# Changes to a minibinder against a bacterial transporter

The target is a bacterial transporter, or possibly one domain of it.

Target sequence: MSGQQVNNPLHGIKLATMLEQLFREYGWEELGDTLNINAFKNNPTYKSSLKFLRTTPWAREKVENFYLKNMID

Starting binder sequence: MSAEELLLEIAREYAEKYGVPEAVRAAEELAKRGISGGQERYALKTAILRLIEAKNPGLSEGEKEEVKERLREQFHEVVKQLRRERRAAAQ

In silico complex, binder last:
């Protein structure tokens, strides 16, 4: 079994896909407000936001948890 | 309850509680255009908060934060309902 993906409900869902769907449903402003991620409020782009999440574990965890709670039944 | 009905019900709740009937009109205007866009829903939520604060200057900062947080959670439920509807329609 691969490491941290065992029993992971997000298995097979790329971070890029999660962020694209979240942006479409909420927009950067709502995501920044809800998750308290200033990078989503300071001139964000999809590319810059994805790079930020790939390099910032605490922010990635917030995004993944929010996606699980609100985008997956 | 449909996502559109849920959004209108939320607007009516706040319009009644805080004396801001404009919230219902704003929600109805969005519903005419379609409620599927996240940024348009964010703009509506923000407009409702501004209306509440303007009409109710006696609210404490804590009370304003509670209103903001509850309204945010209710709008997140609208997103969840929209997604359920899209899944049901795809079957």
């Amino acid at each position: 079994m691969s490491g941290q993906q065992v029993n992971n409900p997000l298995h097979g869902i790329k971070l890029a896909t999660m962020l694209e769907q979240l942006f479409r449903e909420y927009g950067w402003e709502e995501l920044g407000d809800t998750l308290n991620i200033n990078a989503f409020k300071n001139n964000p782009t999809y590319k810059s936001s994805l790079k930020f999440l790939r390099t910032t574990p605490w922010a990635r965890e917030k995004v993944e948890n929010f996606y699980l709670k609100n985008m997956i039944d | 309850m449909s996502a559109e009905e849920l959004l209108l019900e939320i607007a009516r709740e706040y319009a009644e509680k805080y004396g801001v009937p404009e919230a219902v009109r704003a929600a109805e205007e969005l519903a005419k255009r379609g409620i599927s866009g996240g940024q348009e829903r964010y703009a509506l939520k923000t407009a409702i908060l501004r209306l509440i604060e303007a009409k109710n200057p006696g609210l404490s900062e804590g009370e304003k934060e509670e209103v903001k947080e509850r309204l945010r959670e209710q709008f997140h439920e609208v997103v969840k309902q929209l997604r359920r509807e899209r899944r049901a329609a795809a079957q």

All structures and effects on binding described here are computed, and none has been tested experimentally.

## V to F at position 79

Binder V79, in helix 4, rests against target Y26. Changing it to phenylalanine is predicted to render the binder far less sticky toward the target, so the starting design remains the current lead. No reliable bound arrangement emerges, possibly because the ring is too bulky for the space valine fills.

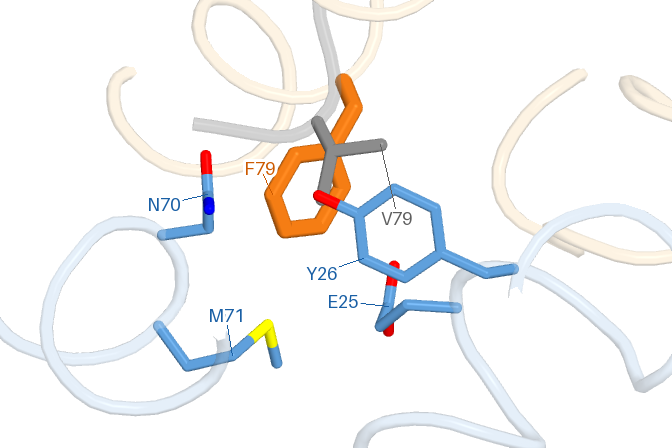
V to F at position 79, with the old side chain in gray, the new one in orange, and target E25, Y26, N70 and M71 in blue. Throughout, dashed lines are the polar contacts of just the one model drawn; a bond that most other predictions lack is treated as absent in the text.

## H to N at position 76

Binder H76, in helix 4, lies against target Y26, T34 and F66 and hydrogen-bonds to E30 and T34. With asparagine in place, predicted binding is stronger than for the current lead, and the change is kept. N76 still touches target Y26 and now hydrogen-bonds to Y26 and N70, while binder R83 loses its salt bridge to target E25. The small amide may find better-placed partners than histidine does.

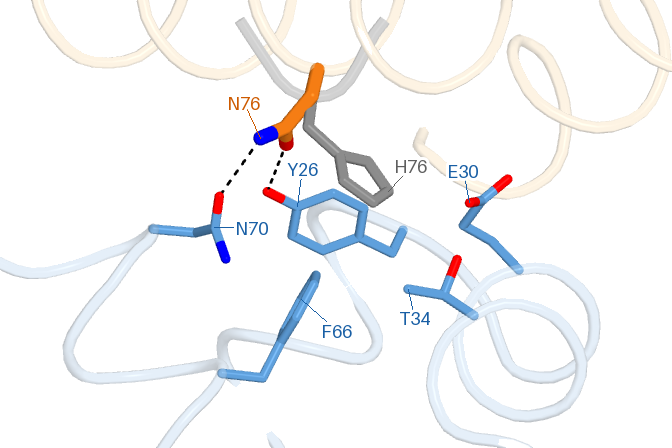
H to N at position 76, with target Y26, E30, T34, F66 and N70.

## Y to R at position 42

Binder Y42, in helix 3, lies across target E29 and E30 and hydrogen-bonds to D33. With arginine here, modeled binding goes down sharply, and the change is dropped. The variant cannot be placed on the target with confidence. Although a positive charge looks suited to this acidic patch, the fit probably depends on tyrosine's flat ring and hydroxyl.

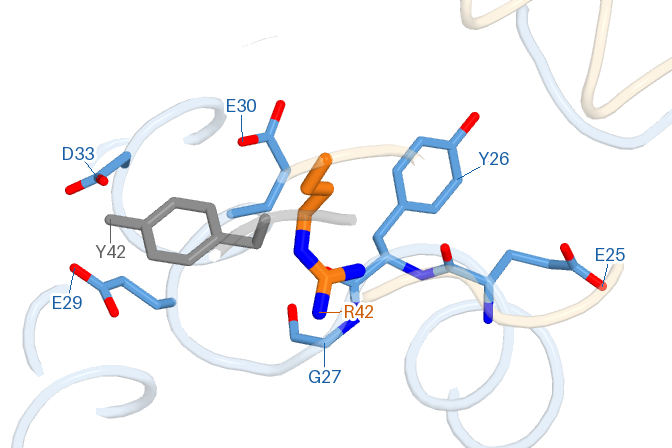
Y to R at position 42, with target residues including E29, E30 and D33.

## Q to A at position 39 and N to H at position 76

Binder Q39, in helix 3, touches target F23, while binder N76 hydrogen-bonds to target Y26 and N70. Together, alanine at 39 and histidine at 76 are predicted to make the binder less sticky, so neither is kept. A39 only grazes target Y26 and G27, and H76 meets target Y26 and F66 without asparagine's hydrogen bonds. The result agrees with the earlier comparison at 76, but alanine's share cannot be separated.

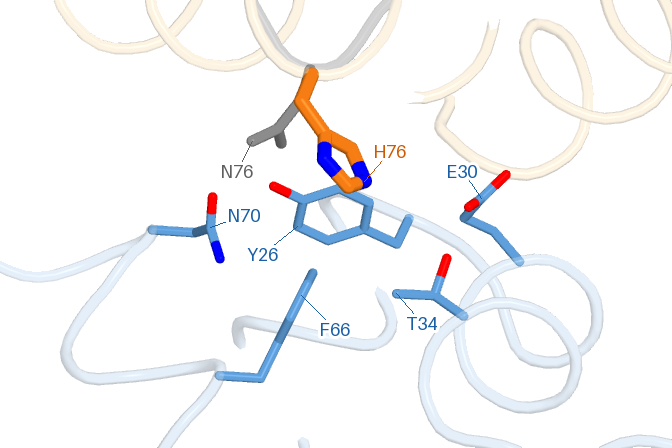
N to H at position 76, with target Y26, E30, T34, F66 and N70.

## R to Y at position 83

Binder R83, in helix 4, leans on target M71 and hydrogen-bonds to its backbone. With tyrosine in place, computed binding is weaker than for the current lead, and arginine stays. Y83 makes the same contacts, so they do not explain the drop. Losing a positive charge near an acidic surface may contribute.

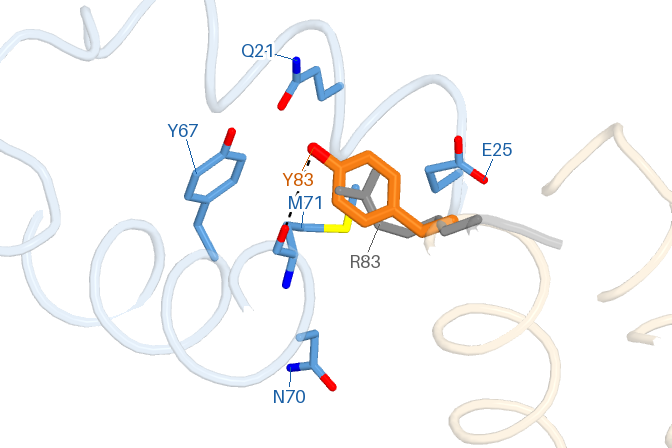
R to Y at position 83, with target Q21, E25, Y67, N70 and M71.

## G to S at position 38

Binder G38, in helix 3, shares a backbone-to-backbone hydrogen bond with target R24. With serine here, predicted binding goes up, and this variant becomes the current lead. S38 gives up that bond and sits against target Y26. Elsewhere, binder K80 gains contact with target N70 and binder R83 with target E25, while binder R41 loses its salt bridge to E25. The small added side chain may seat the binder more snugly.

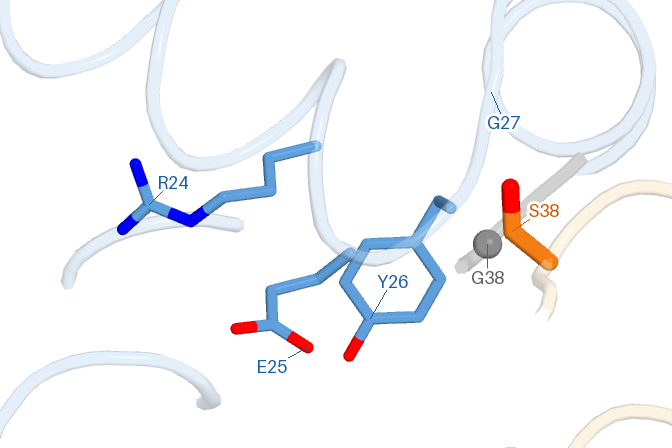
G to S at position 38, with target R24, E25, Y26 and G27.

## K to R at position 80

Binder K80, in helix 4, rests on target N70. Arginine is predicted to leave the binder less sticky, so lysine stays. R80 keeps the contact and adds a hydrogen bond to N70, and gains elsewhere include a salt bridge from binder K68 to target D33. However, binder Y42 loses its hydrogen bond to D33, which may signal a poorer overall fit.

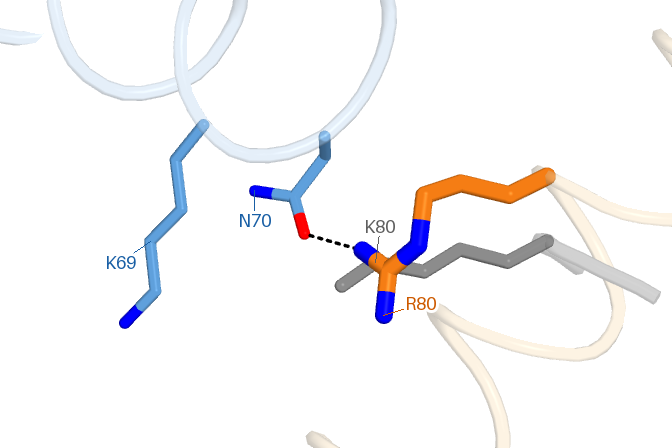
K to R at position 80, with target K69 and N70.

## R to Q at position 83

Binder R83 now touches target E25 as well as M71, whose backbone it hydrogen-bonds. With glutamine in place, modeled binding is far weaker than for the current lead, and the change is discarded. Q83 retains only the packing against M71. A shorter, neutral side chain seems less able to span both target residues.

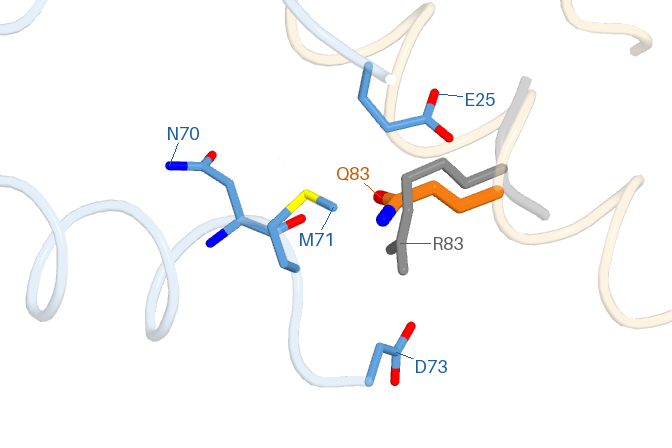
R to Q at position 83, with target E25, N70, M71 and D73.

## K to D at position 45

Binder K45, in helix 3, forms a salt bridge with target E30. With aspartate here, predicted binding falls steeply, and lysine is retained. D45 has no lasting contact with the target. Binder R41 picks up target E30, and binder K68 and R72 pair with target D33, but R41 and R83 of the binder lose their hydrogen bonds to the target backbone. Repulsion between D45 and E30 plausibly drives this rearrangement.

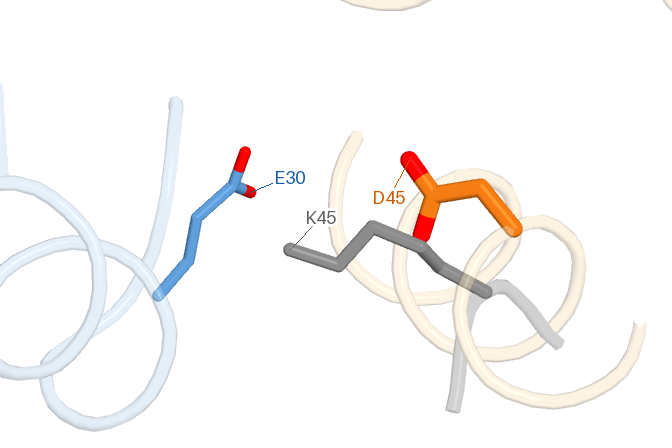
K to D at position 45, with target E30.

## R to N at position 87

Binder R87, near the end of helix 4, forms a salt bridge with target D73. Asparagine is expected to make the binder less sticky, and the current lead stands. N87 makes no stable target contact, probably because it lacks both the reach and the charge to pair with D73.

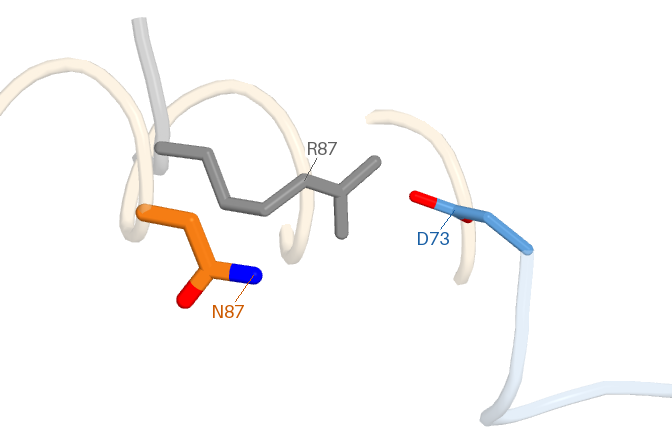
R to N at position 87, with target D73.

## R to A at position 83

This change trims away the binder side chain that spans target E25 and M71. With alanine in place, predicted binding is weaker than for the current lead, so arginine remains. A83 loses steady contact with the target, the binder shifts, and binder R87 loses its salt bridge to target D73. R83 may help hold this end of the helix in position, though the contacts do not explain why alanine costs less than glutamine.

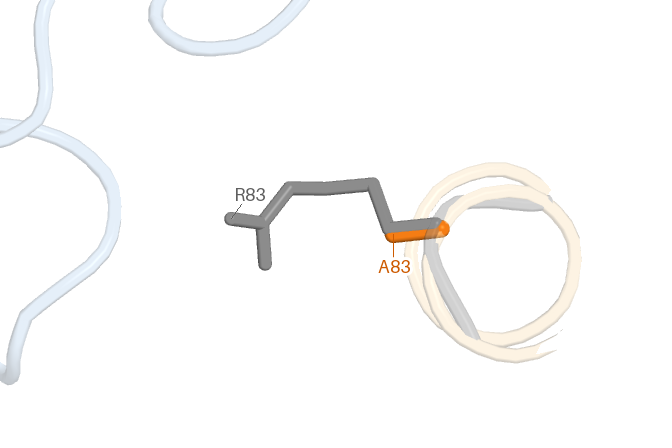
R to A at position 83, with the old binder overlaid on the new pose and no target residue near enough to draw.

## K to D at position 80

Aspartate replaces the binder lysine that lies against target N70. Computed binding goes down greatly, and the change is not kept. D80 hardly reaches N70, and binder N76 loses its packing against target Y26 and its hydrogen bonds to Y26 and N70. A short, acidic side chain here appears to unsettle the neighboring helical turn too.

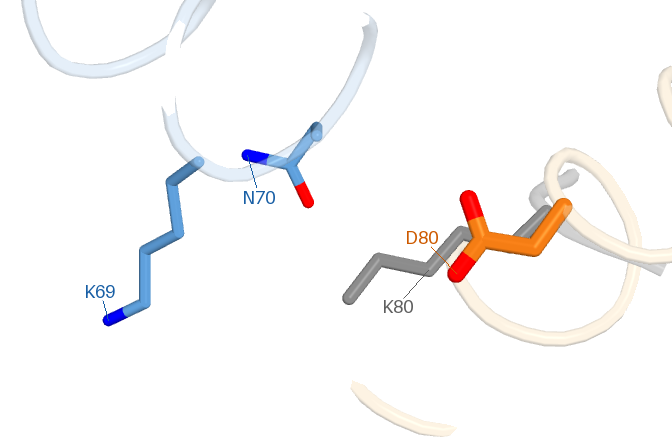
K to D at position 80, with target K69 and N70.

## K to H at position 45

Histidine replaces the binder lysine paired with target E30. The change is predicted to render the binder about as sticky as before, and the current lead keeps lysine. H45 only brushes E30. The salt bridge therefore seems dispensable, which suggests that aspartate's penalty comes mainly from its negative charge.

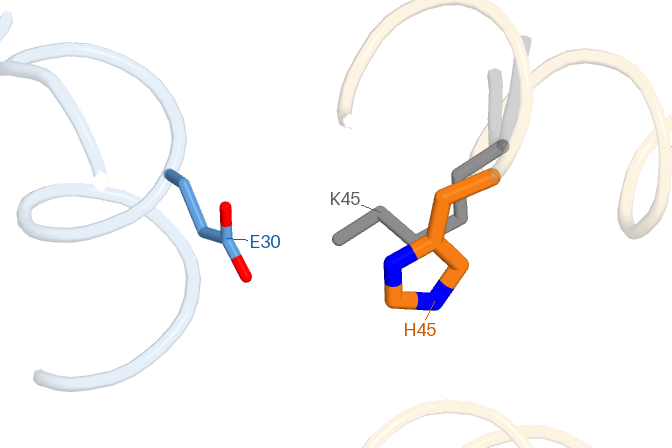
K to H at position 45, with target E30.

## S to G at position 38 and K to R at position 45

Binder S38 touches target Y26, and binder K45 pairs with target E30. With glycine at 38 and arginine at 45, modeled binding is weaker than for the current lead, and both are dropped. R45 keeps the salt bridge, and G38 regains its backbone bond to target R24. Among other shifts, binder R41 recovers its salt bridge to target E25, binder N76 and K80 lose packing against target Y26 and N70 respectively, and binder R86 nears the like-charged target R24. Undoing the serine is a plausible cause, although arginine is not tested alone.

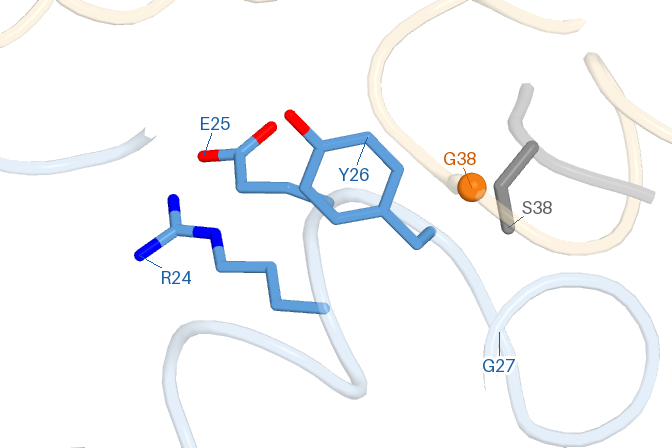
S to G at position 38, with target R24, E25, Y26 and G27.

## R to K at position 83

This change preserves the positive charge of binder R83, which contacts target E25 and M71. With lysine here, predicted binding goes down, and arginine stays. K83 touches both residues and keeps the hydrogen bond to the M71 backbone, so the contacts offer no explanation. Arginine's broad, flat guanidinium group may matter beyond its charge.

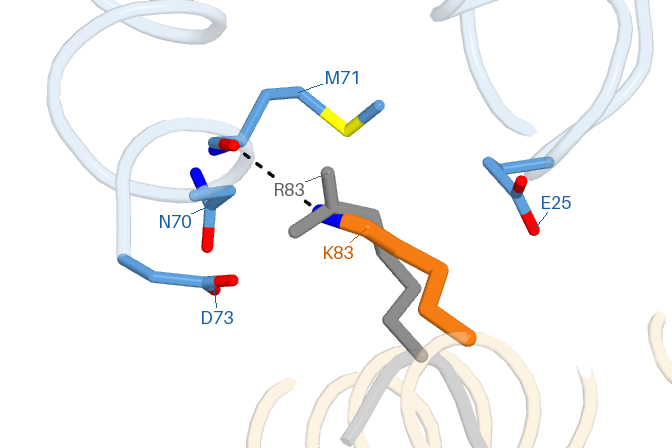
R to K at position 83, with target E25, N70, M71 and D73.

## K to R at position 64 and N to F at position 76

In helix 4 of the binder, K64 has no lasting target contact, while N76 touches target Y26 and hydrogen-bonds to Y26 and N70. Arginine at 64 and phenylalanine at 76 are together predicted to make the binder stickier, and both are kept. F76 nestles against target Y26, E30, T34 and F66, and binder R72 gains a hydrogen bond to T34. R64 still makes no steady contact. Burying a nonpolar ring beside two aromatic residues is the likelier source of the gain, but neither change is isolated.

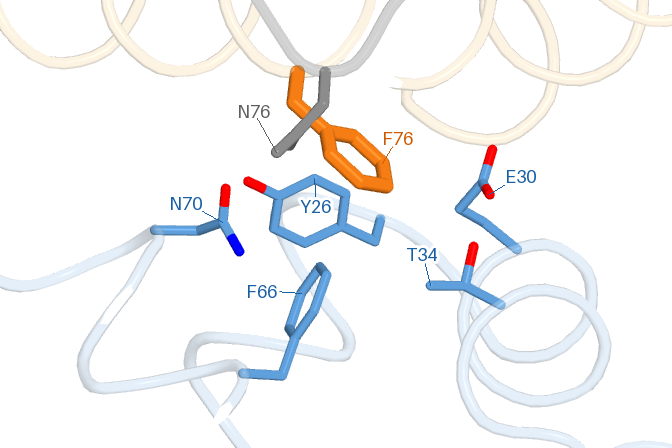
N to F at position 76, with target Y26, E30, T34, F66 and N70.

## The final design and what the target wants

The best design overall carries G to S at position 38, K to R at position 64 and H to F at position 76. It is predicted to bind far better than the start, and its interface is modeled with confidence.

Final binder sequence: MSAEELLLEIAREYAEKYGVPEAVRAAEELAKRGISGSQERYALKTAILRLIEAKNPGLSEGEREEVKERLREQFFEVVKQLRRERRAAAQ

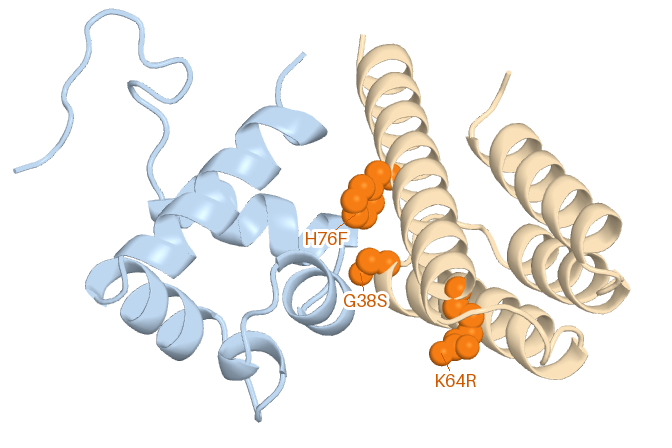
The whole final complex, with the target in pale blue, the binder in pale orange and the side chains that differ from the start as orange spheres.

The predictions favor a binder whose helices 3 and 4 fit closely around target Y26. That means serine over glycine at binder position 38 and compact valine over phenylalanine at 79. At 76, asparagine does better than histidine, and phenylalanine, seen only alongside R64, does better again.

Facing target E29, E30 and D33, the models favor tyrosine over arginine at binder position 42 and accept lysine or histidine at 45. Along helix 4, they favor lysine at 80 against target N70, and arginine over every alternative tried at 83 against target E25 and M71. Arginine is also preferred to asparagine at 87, although its salt bridge is not among the final contacts. Binder R41, R72, E73 and R86 add polar contacts but are never varied.

The changes to avoid most, by these predictions, are aspartate at 45 or 80, phenylalanine at 79, arginine at 42 and glutamine at 83. Even swapping lysine and arginine at 80 or 83 lowers predicted binding, so side-chain shape appears to matter along with charge.